# Fitting a minibinder to a phage head-tail joining protein

A methionine on a helix is the landmark of this site on a phage head-tail joining protein. Nearby lie a loop rich in leucine, valine and proline, and strands bearing a tryptophan and several arginines.

Target: MAGGRLSDRIRVQRMVREGSTITGWADLELTPGVPLVLWADMNETPGGDTTVGGRQEAARQATIRLRATMPAYQVEASDRIVARGAVWKIRGAPAQSEARADVLVIACEEWVQPPDFGD

Starting minibinder: HLHRRLLSRESYELPVTEDGEERDARVIVFDFELDDGNDLLVVIVIDEEGRMRMYVHRYPRPQ

Folding the sequences together gives this model.
């Protein structure tokens, strides 16, 4: 079990292709017709911006912790997360926690202007 | 002879699509560890009328 309350719900989206062309994003499904939704512990990192250049273009940073179960293992590094009213790019591959083998950790960054959102 | 150990049980209220139509449903997801190195994923969908559907998937357990 993750080390805190799993109080966030996250959705996972994956690129949709027509041939070699990416045409959008769709909710990943756990089984046909059932969206992949996960309970998670999500912690946003304060101060992820830079003040250099006089312009604040901050993308919020977050760490998502999940139980390391088959639904969570479906998430790939190229997927994106929908949570807390925002879309988040996954940074690197999801990985098991060094401290707890039953916890999967996803580092992510807010996608400020995400491509078309397919709900 | 295959023993099952419950790894997780999660419950959600979600829109679920059936025959191109979205409906609210309760979704219960079980992840069981099996003695053969696989996990058994069981997804139960309960619609607003109480009708149940069950999906069963077997996956190799990641290292």

All structures and changes in binding described here are computed, and none has been checked by experiment.

The binder's first strand runs past target W39, V37, R9 and G33, forming hydrogen bonds that involve backbone atoms. Its other three strands cover target L30, T31 and V34 in the loop and M70 and P71 in the helix. Each variant is compared with its parent, the best design up to that point.

## E13T and D31H

This variant is predicted to be strongly affinity-lowering. In the parent, the backbone of binder E13 hydrogen-bonds to target R9, while binder D31 rests against target T69 and M70 and bonds to the M70 backbone. The variant has no reliable modelled pose, and the two effects cannot be separated. Neither edit is kept.

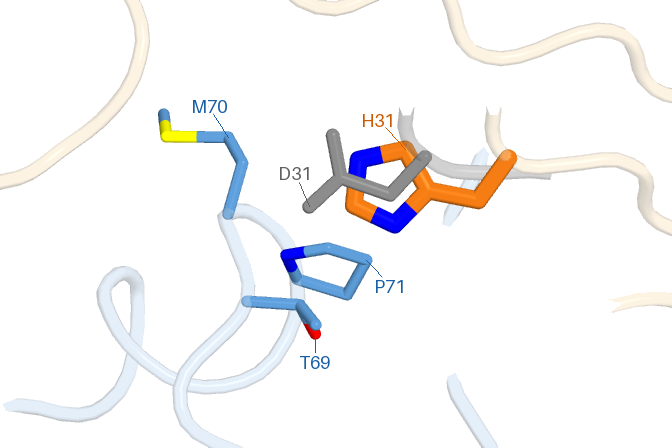
Binder D31H beside target T69, M70 and P71, with the old side chain in gray, the new one in orange and target residues in blue. Here and below, any dashes link polar atoms that lie close in one sampled model; the text follows the consensus of the predictions, so the two can differ.

## D39N

Adding D39N to the binder should leave predicted binding about the same. At this third-strand position, aspartate and asparagine both lie against target M70. They are similar in size and shape, so the charge appears to matter little. The parent keeps its aspartate.

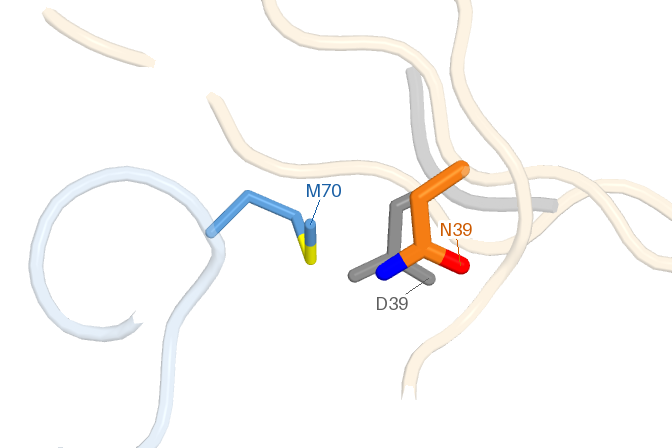
Binder D39N next to target M70.

## D39E

The D39E variant's computed affinity is lower than the parent's. Glutamate, one methylene longer, keeps the contact with target M70, bonds to its backbone and reaches T69. However, binder D31 stops packing against M70, binder S11 loses its bond to target W39, and binder Y12 leaves target L38. The extra reach seems to cost more than it gains, and the edit is dropped.

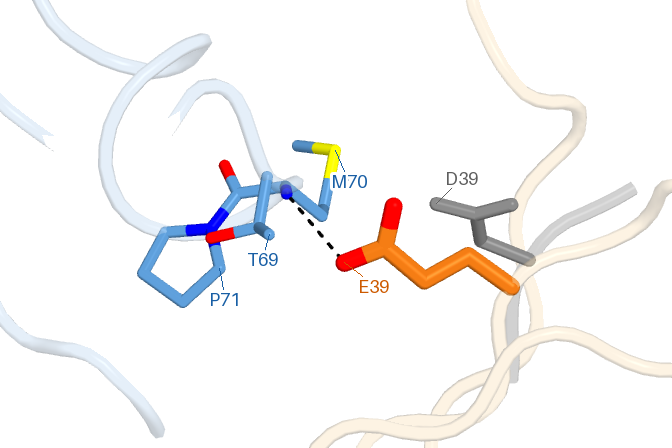
Binder D39E with target T69, M70 and P71.

## V16A

V16A is expected to lower affinity for the target. The first-strand valine touches target V34, whereas alanine makes no lasting contact. Neighbouring binder residues find new contacts with target V34 and P35, but binder E10 loses its salt bridge to target R67, and binder Y12 its bond to target V37. Removing two methyl groups may let the strand shift. Valine stays.

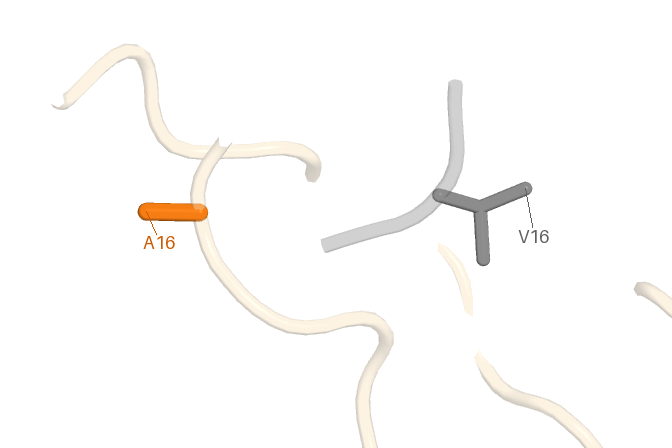
Binder V16A, with the old binder laid onto the new pose.

## P62S

Variant P62S is modelled as affinity-lowering. The proline, in the binder's terminal loop, sits against target M70 and Y73, and serine holds neither contact. A small polar side chain is probably a poor substitute for the rigid, nonpolar ring, which is retained.

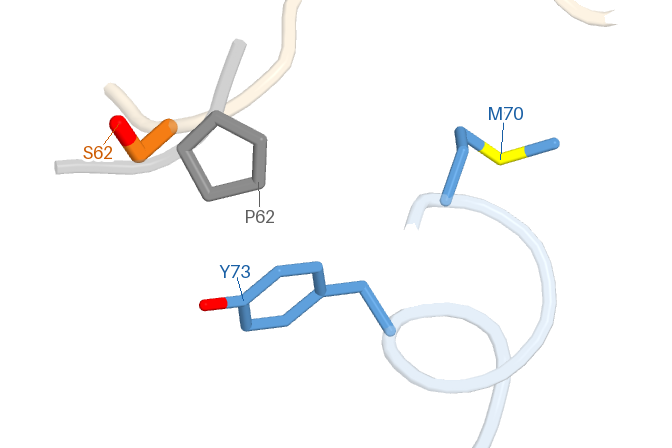
Binder P62S near target M70 and Y73.

## D31K and D39S

Adding D31K and D39S should make predicted binding much weaker. Both binder aspartates touch target M70 in the parent, and the variant cannot be placed with confidence. Lysine cannot accept a backbone hydrogen bond as aspartate can, but the serine may also contribute. Both edits are discarded.

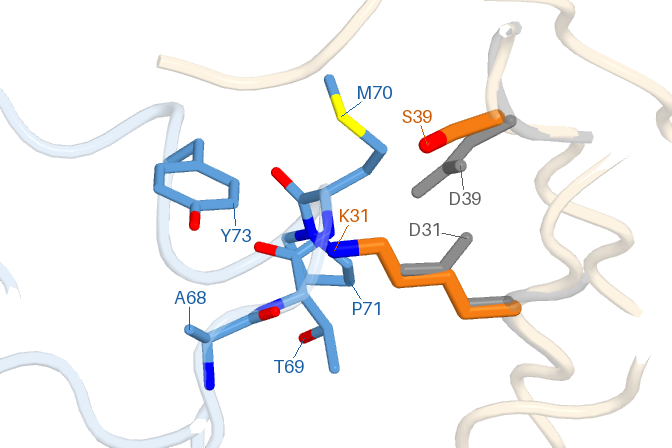
Binder D31K and D39S, laid onto the parent's pose, with target A68, T69, M70, P71 and Y73.

## V43H

Compared with the parent, the V43H variant has far lower predicted affinity. Binder V43, on the third strand, meets target L30. A larger, polar ring plausibly suits that leucine poorly, though there is no dependable pose to show it. The parent stands.

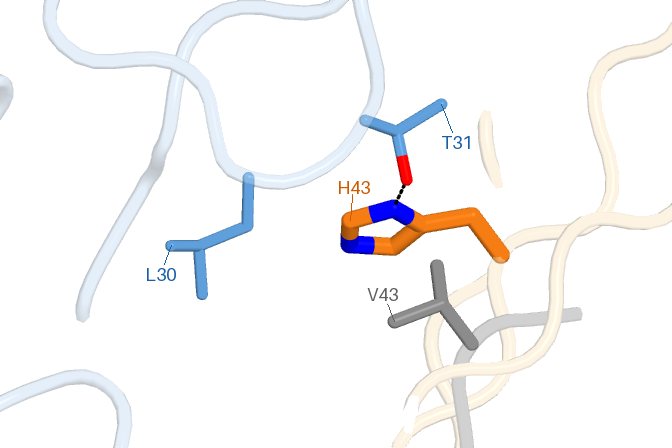
Binder V43H beside target L30 and T31.

## L41F and Q63H

Together, L41F and Q63H are expected to lower affinity sharply. Binder L41, on the third strand, fits against target L30 and P71, while the binder's terminal Q63 only grazes target Q96. Crowding by phenylalanine is a reasonable guess, but the pose is uncertain and neither edit is tested alone. Neither is kept.

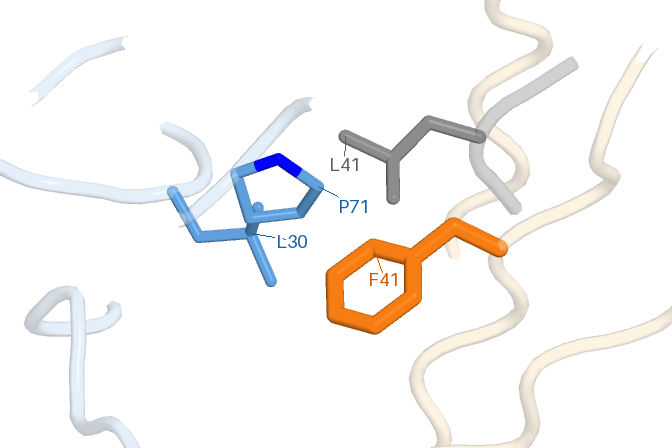
Binder L41F with target L30 and P71.

## S11D

Variant S11D is computed to be affinity-lowering. Binder S11 bonds through its backbone to target W39, which the aspartate scarcely reaches. Even a backbone bond can apparently depend on the side chain, perhaps through the way the strand sits. Serine stays.

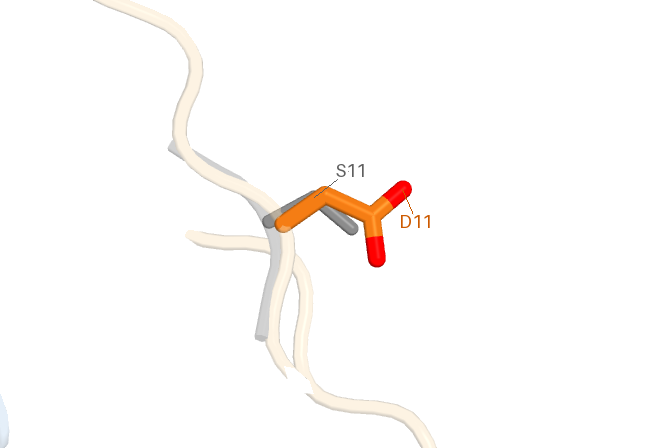
Close-up of binder S11D.

## Y59L

Adding Y59L should make predicted binding tighter. On the fourth strand, tyrosine and leucine both contact target M70, and the smaller aliphatic group may fit the methionine better. Elsewhere, the backbone of binder L7 gains a hydrogen bond to target R67, so the benefit need not be local. This variant becomes the parent.

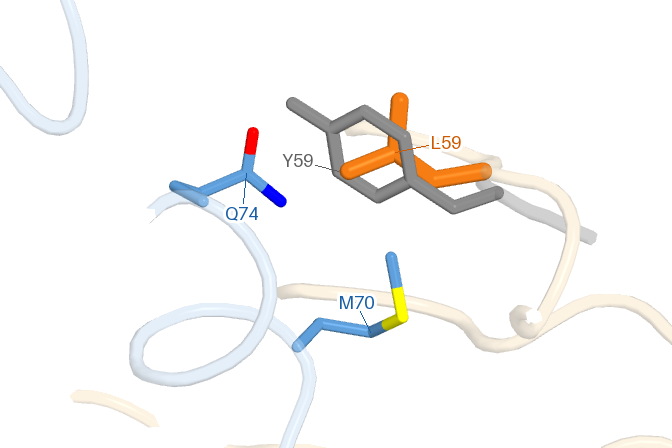
Binder Y59L beside target M70 and Q74.

## L14E

The L14E variant's modelled affinity is higher than the parent's. The first-strand leucine lies against target V37; glutamate forms a salt bridge with target R9 and touches P35. Binder Y12 moves its hydrogen bond from target V37 to P35, binder V45 meets target V34, and binder L7 loses its bond to target R67. Charge pairing is the likeliest source of the gain, and L14E is carried forward.

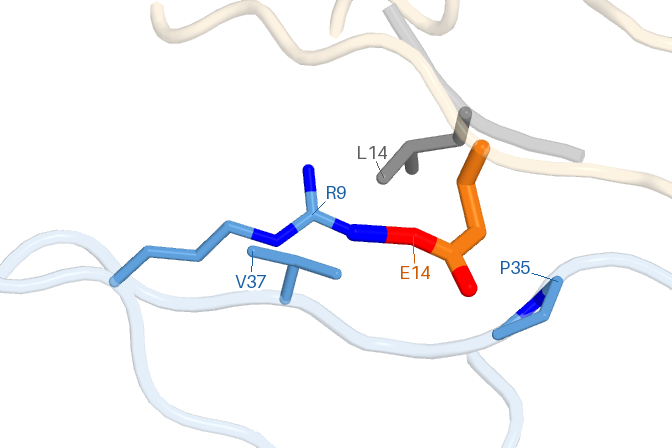
Binder L14E with target R9, P35 and V37.

## E13I

E13I is expected to reduce affinity. Binder E13 makes a backbone hydrogen bond to target R9, but isoleucine only brushes that arginine, and the bond from binder S11 to target W39 also disappears. An acidic side chain may help hold the first strand in place here. Glutamate is retained.

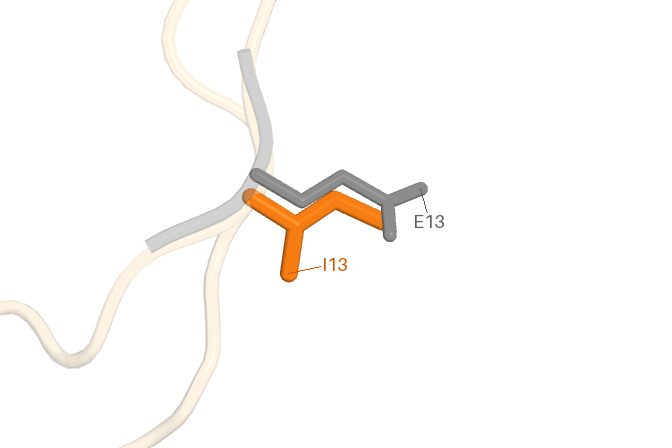
Close-up of binder E13I.

## D31S

Variant D31S is predicted to be affinity-lowering. Serine at this second-strand position still touches target T69 but loses both the packing and the backbone bond at M70. Binder V29 also parts from target L30. Serine is probably too short to do the aspartate's job, and the edit is dropped.

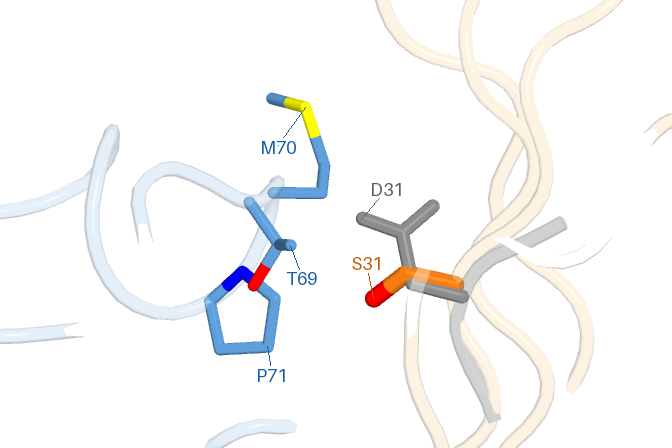
Binder D31S beside target T69, M70 and P71.

## E10K and D31E

Adding E10K and D31E should make computed binding far weaker. In this parent, binder E10 only skims target W39 and R67, while binder D31 bonds to the target's M70 backbone. Lysine might repel R67 and glutamate might overshoot M70, but without a trustworthy pose both remain conjecture. The parent is unchanged.

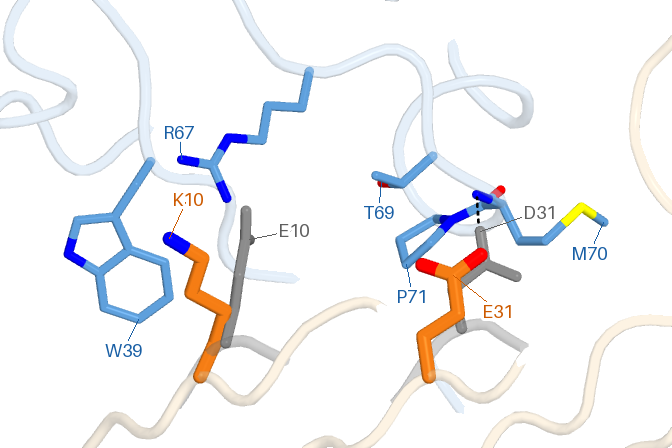
Binder E10K and D31E with target W39, R67, T69, M70 and P71.

## E10D and T17R

With E10D and T17R, predicted affinity is higher than the parent's. Binder D10 restores the packing against target W39 and the salt bridge with R67 that glutamate no longer holds. Binder R17 keeps threonine's backbone bond to target G33 and adds a salt bridge with target E29. Between them, binder Y12 regains its bond to target V37. Two well-spaced charge pairs may steady the strand, though neither edit can be credited alone. Both pass into the new parent.

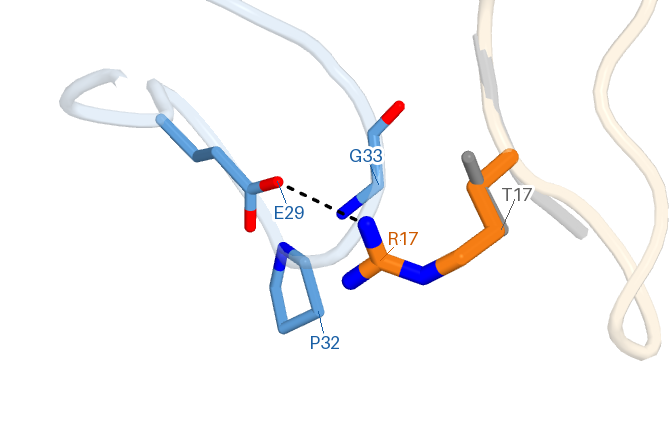
Binder T17R with target E29, P32 and G33.

## P62W

P62W is expected to weaken binding. Proline and tryptophan both lie against target Y73, so the contacts do not explain the loss. Since serine also fares worse here, proline's restraint on the binder loop may be what counts. Proline stays.

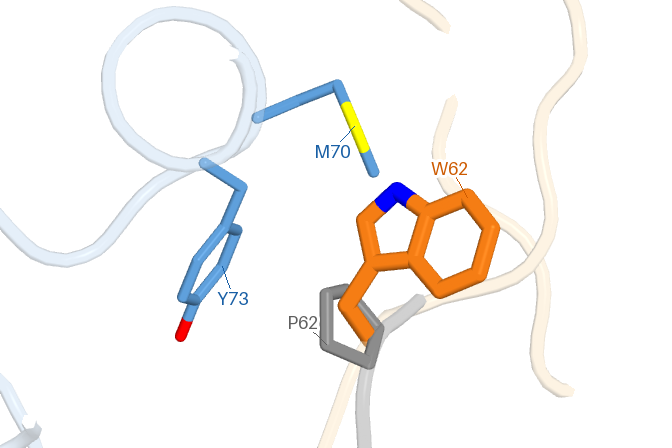
Binder P62W near target M70 and Y73.

## Y12W

Variant Y12W is modelled as strongly affinity-lowering. Binder Y12 rests on target V37 and hydrogen-bonds to the target backbone at P35 and V37. Tryptophan is bulkier and lacks the hydroxyl, which may be why no convincing pose emerges. The edit is discarded.

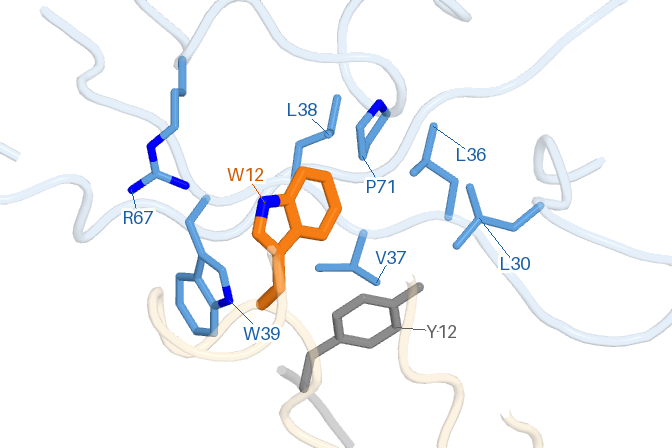
Binder Y12W, laid onto the parent's pose, among target residues including L36, V37, L38 and W39.

## D39E in the current parent

Adding D39E to this parent should make predicted binding much weaker. Glutamate again bonds to the backbone of target M70, and binder D31 again loses its packing there. Binder R61 gains bonds to target A68 and Y73, but binder S8 leaves target T69 and binder Y12 loses its bond to target V37. As before, the new bonds seem not to repay the disturbance, and aspartate stays.

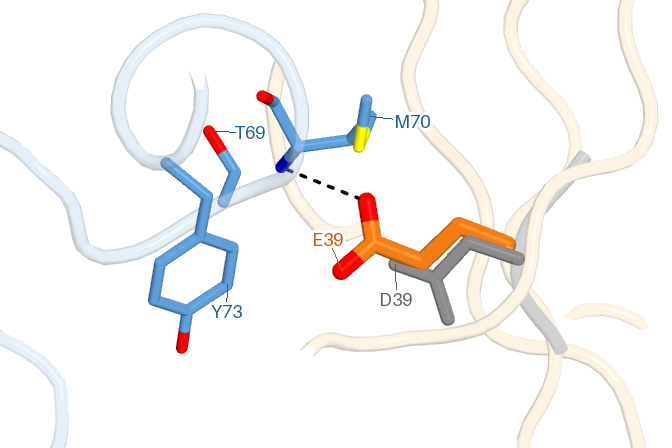
Binder D39E with target T69, M70 and Y73.

## The resulting design

The best design carries E10D, L14E, T17R and Y59L. It is predicted to bind far better than the starting minibinder, and its interface is modelled with confidence.

Final sequence: HLHRRLLSRDSYEEPVREDGEERDARVIVFDFELDDGNDLLVVIVIDEEGRMRMYVHRLPRPQ

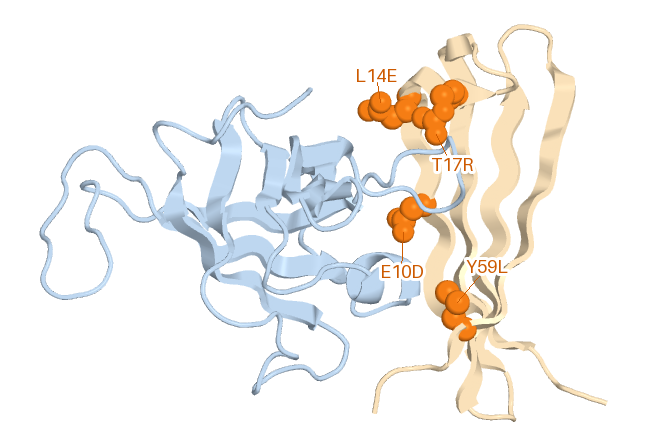
The whole final complex, with the target in pale blue, the binder in pale orange and side chains that differ from the start as orange spheres.

## What this target wants from a binder

Along the binder's first strand, the predictions favor charges that complement the target's: aspartate at 10 for R67, glutamate at 14 for R9 and arginine at 17 for E29, with the first and last supported only as a pair. They also favor keeping binder S11, Y12 and E13, which supply hydrogen bonds, and valine over alanine at 16.

Against target L30, M70 and P71, they favor moderately sized aliphatic side chains: binder L41, V43 and L59. Binder position 31 does best with an aspartate that bonds to the target's M70 backbone, position 39 with aspartate or asparagine, and position 62 with proline.

The predictions argue against tryptophan at binder position 12 or 62, histidine at 43, aspartate at 11, isoleucine at 13 and serine at 31 or 62. They also disfavor glutamate at 39, whose added hydrogen bond comes with the loss of contacts the binder already has.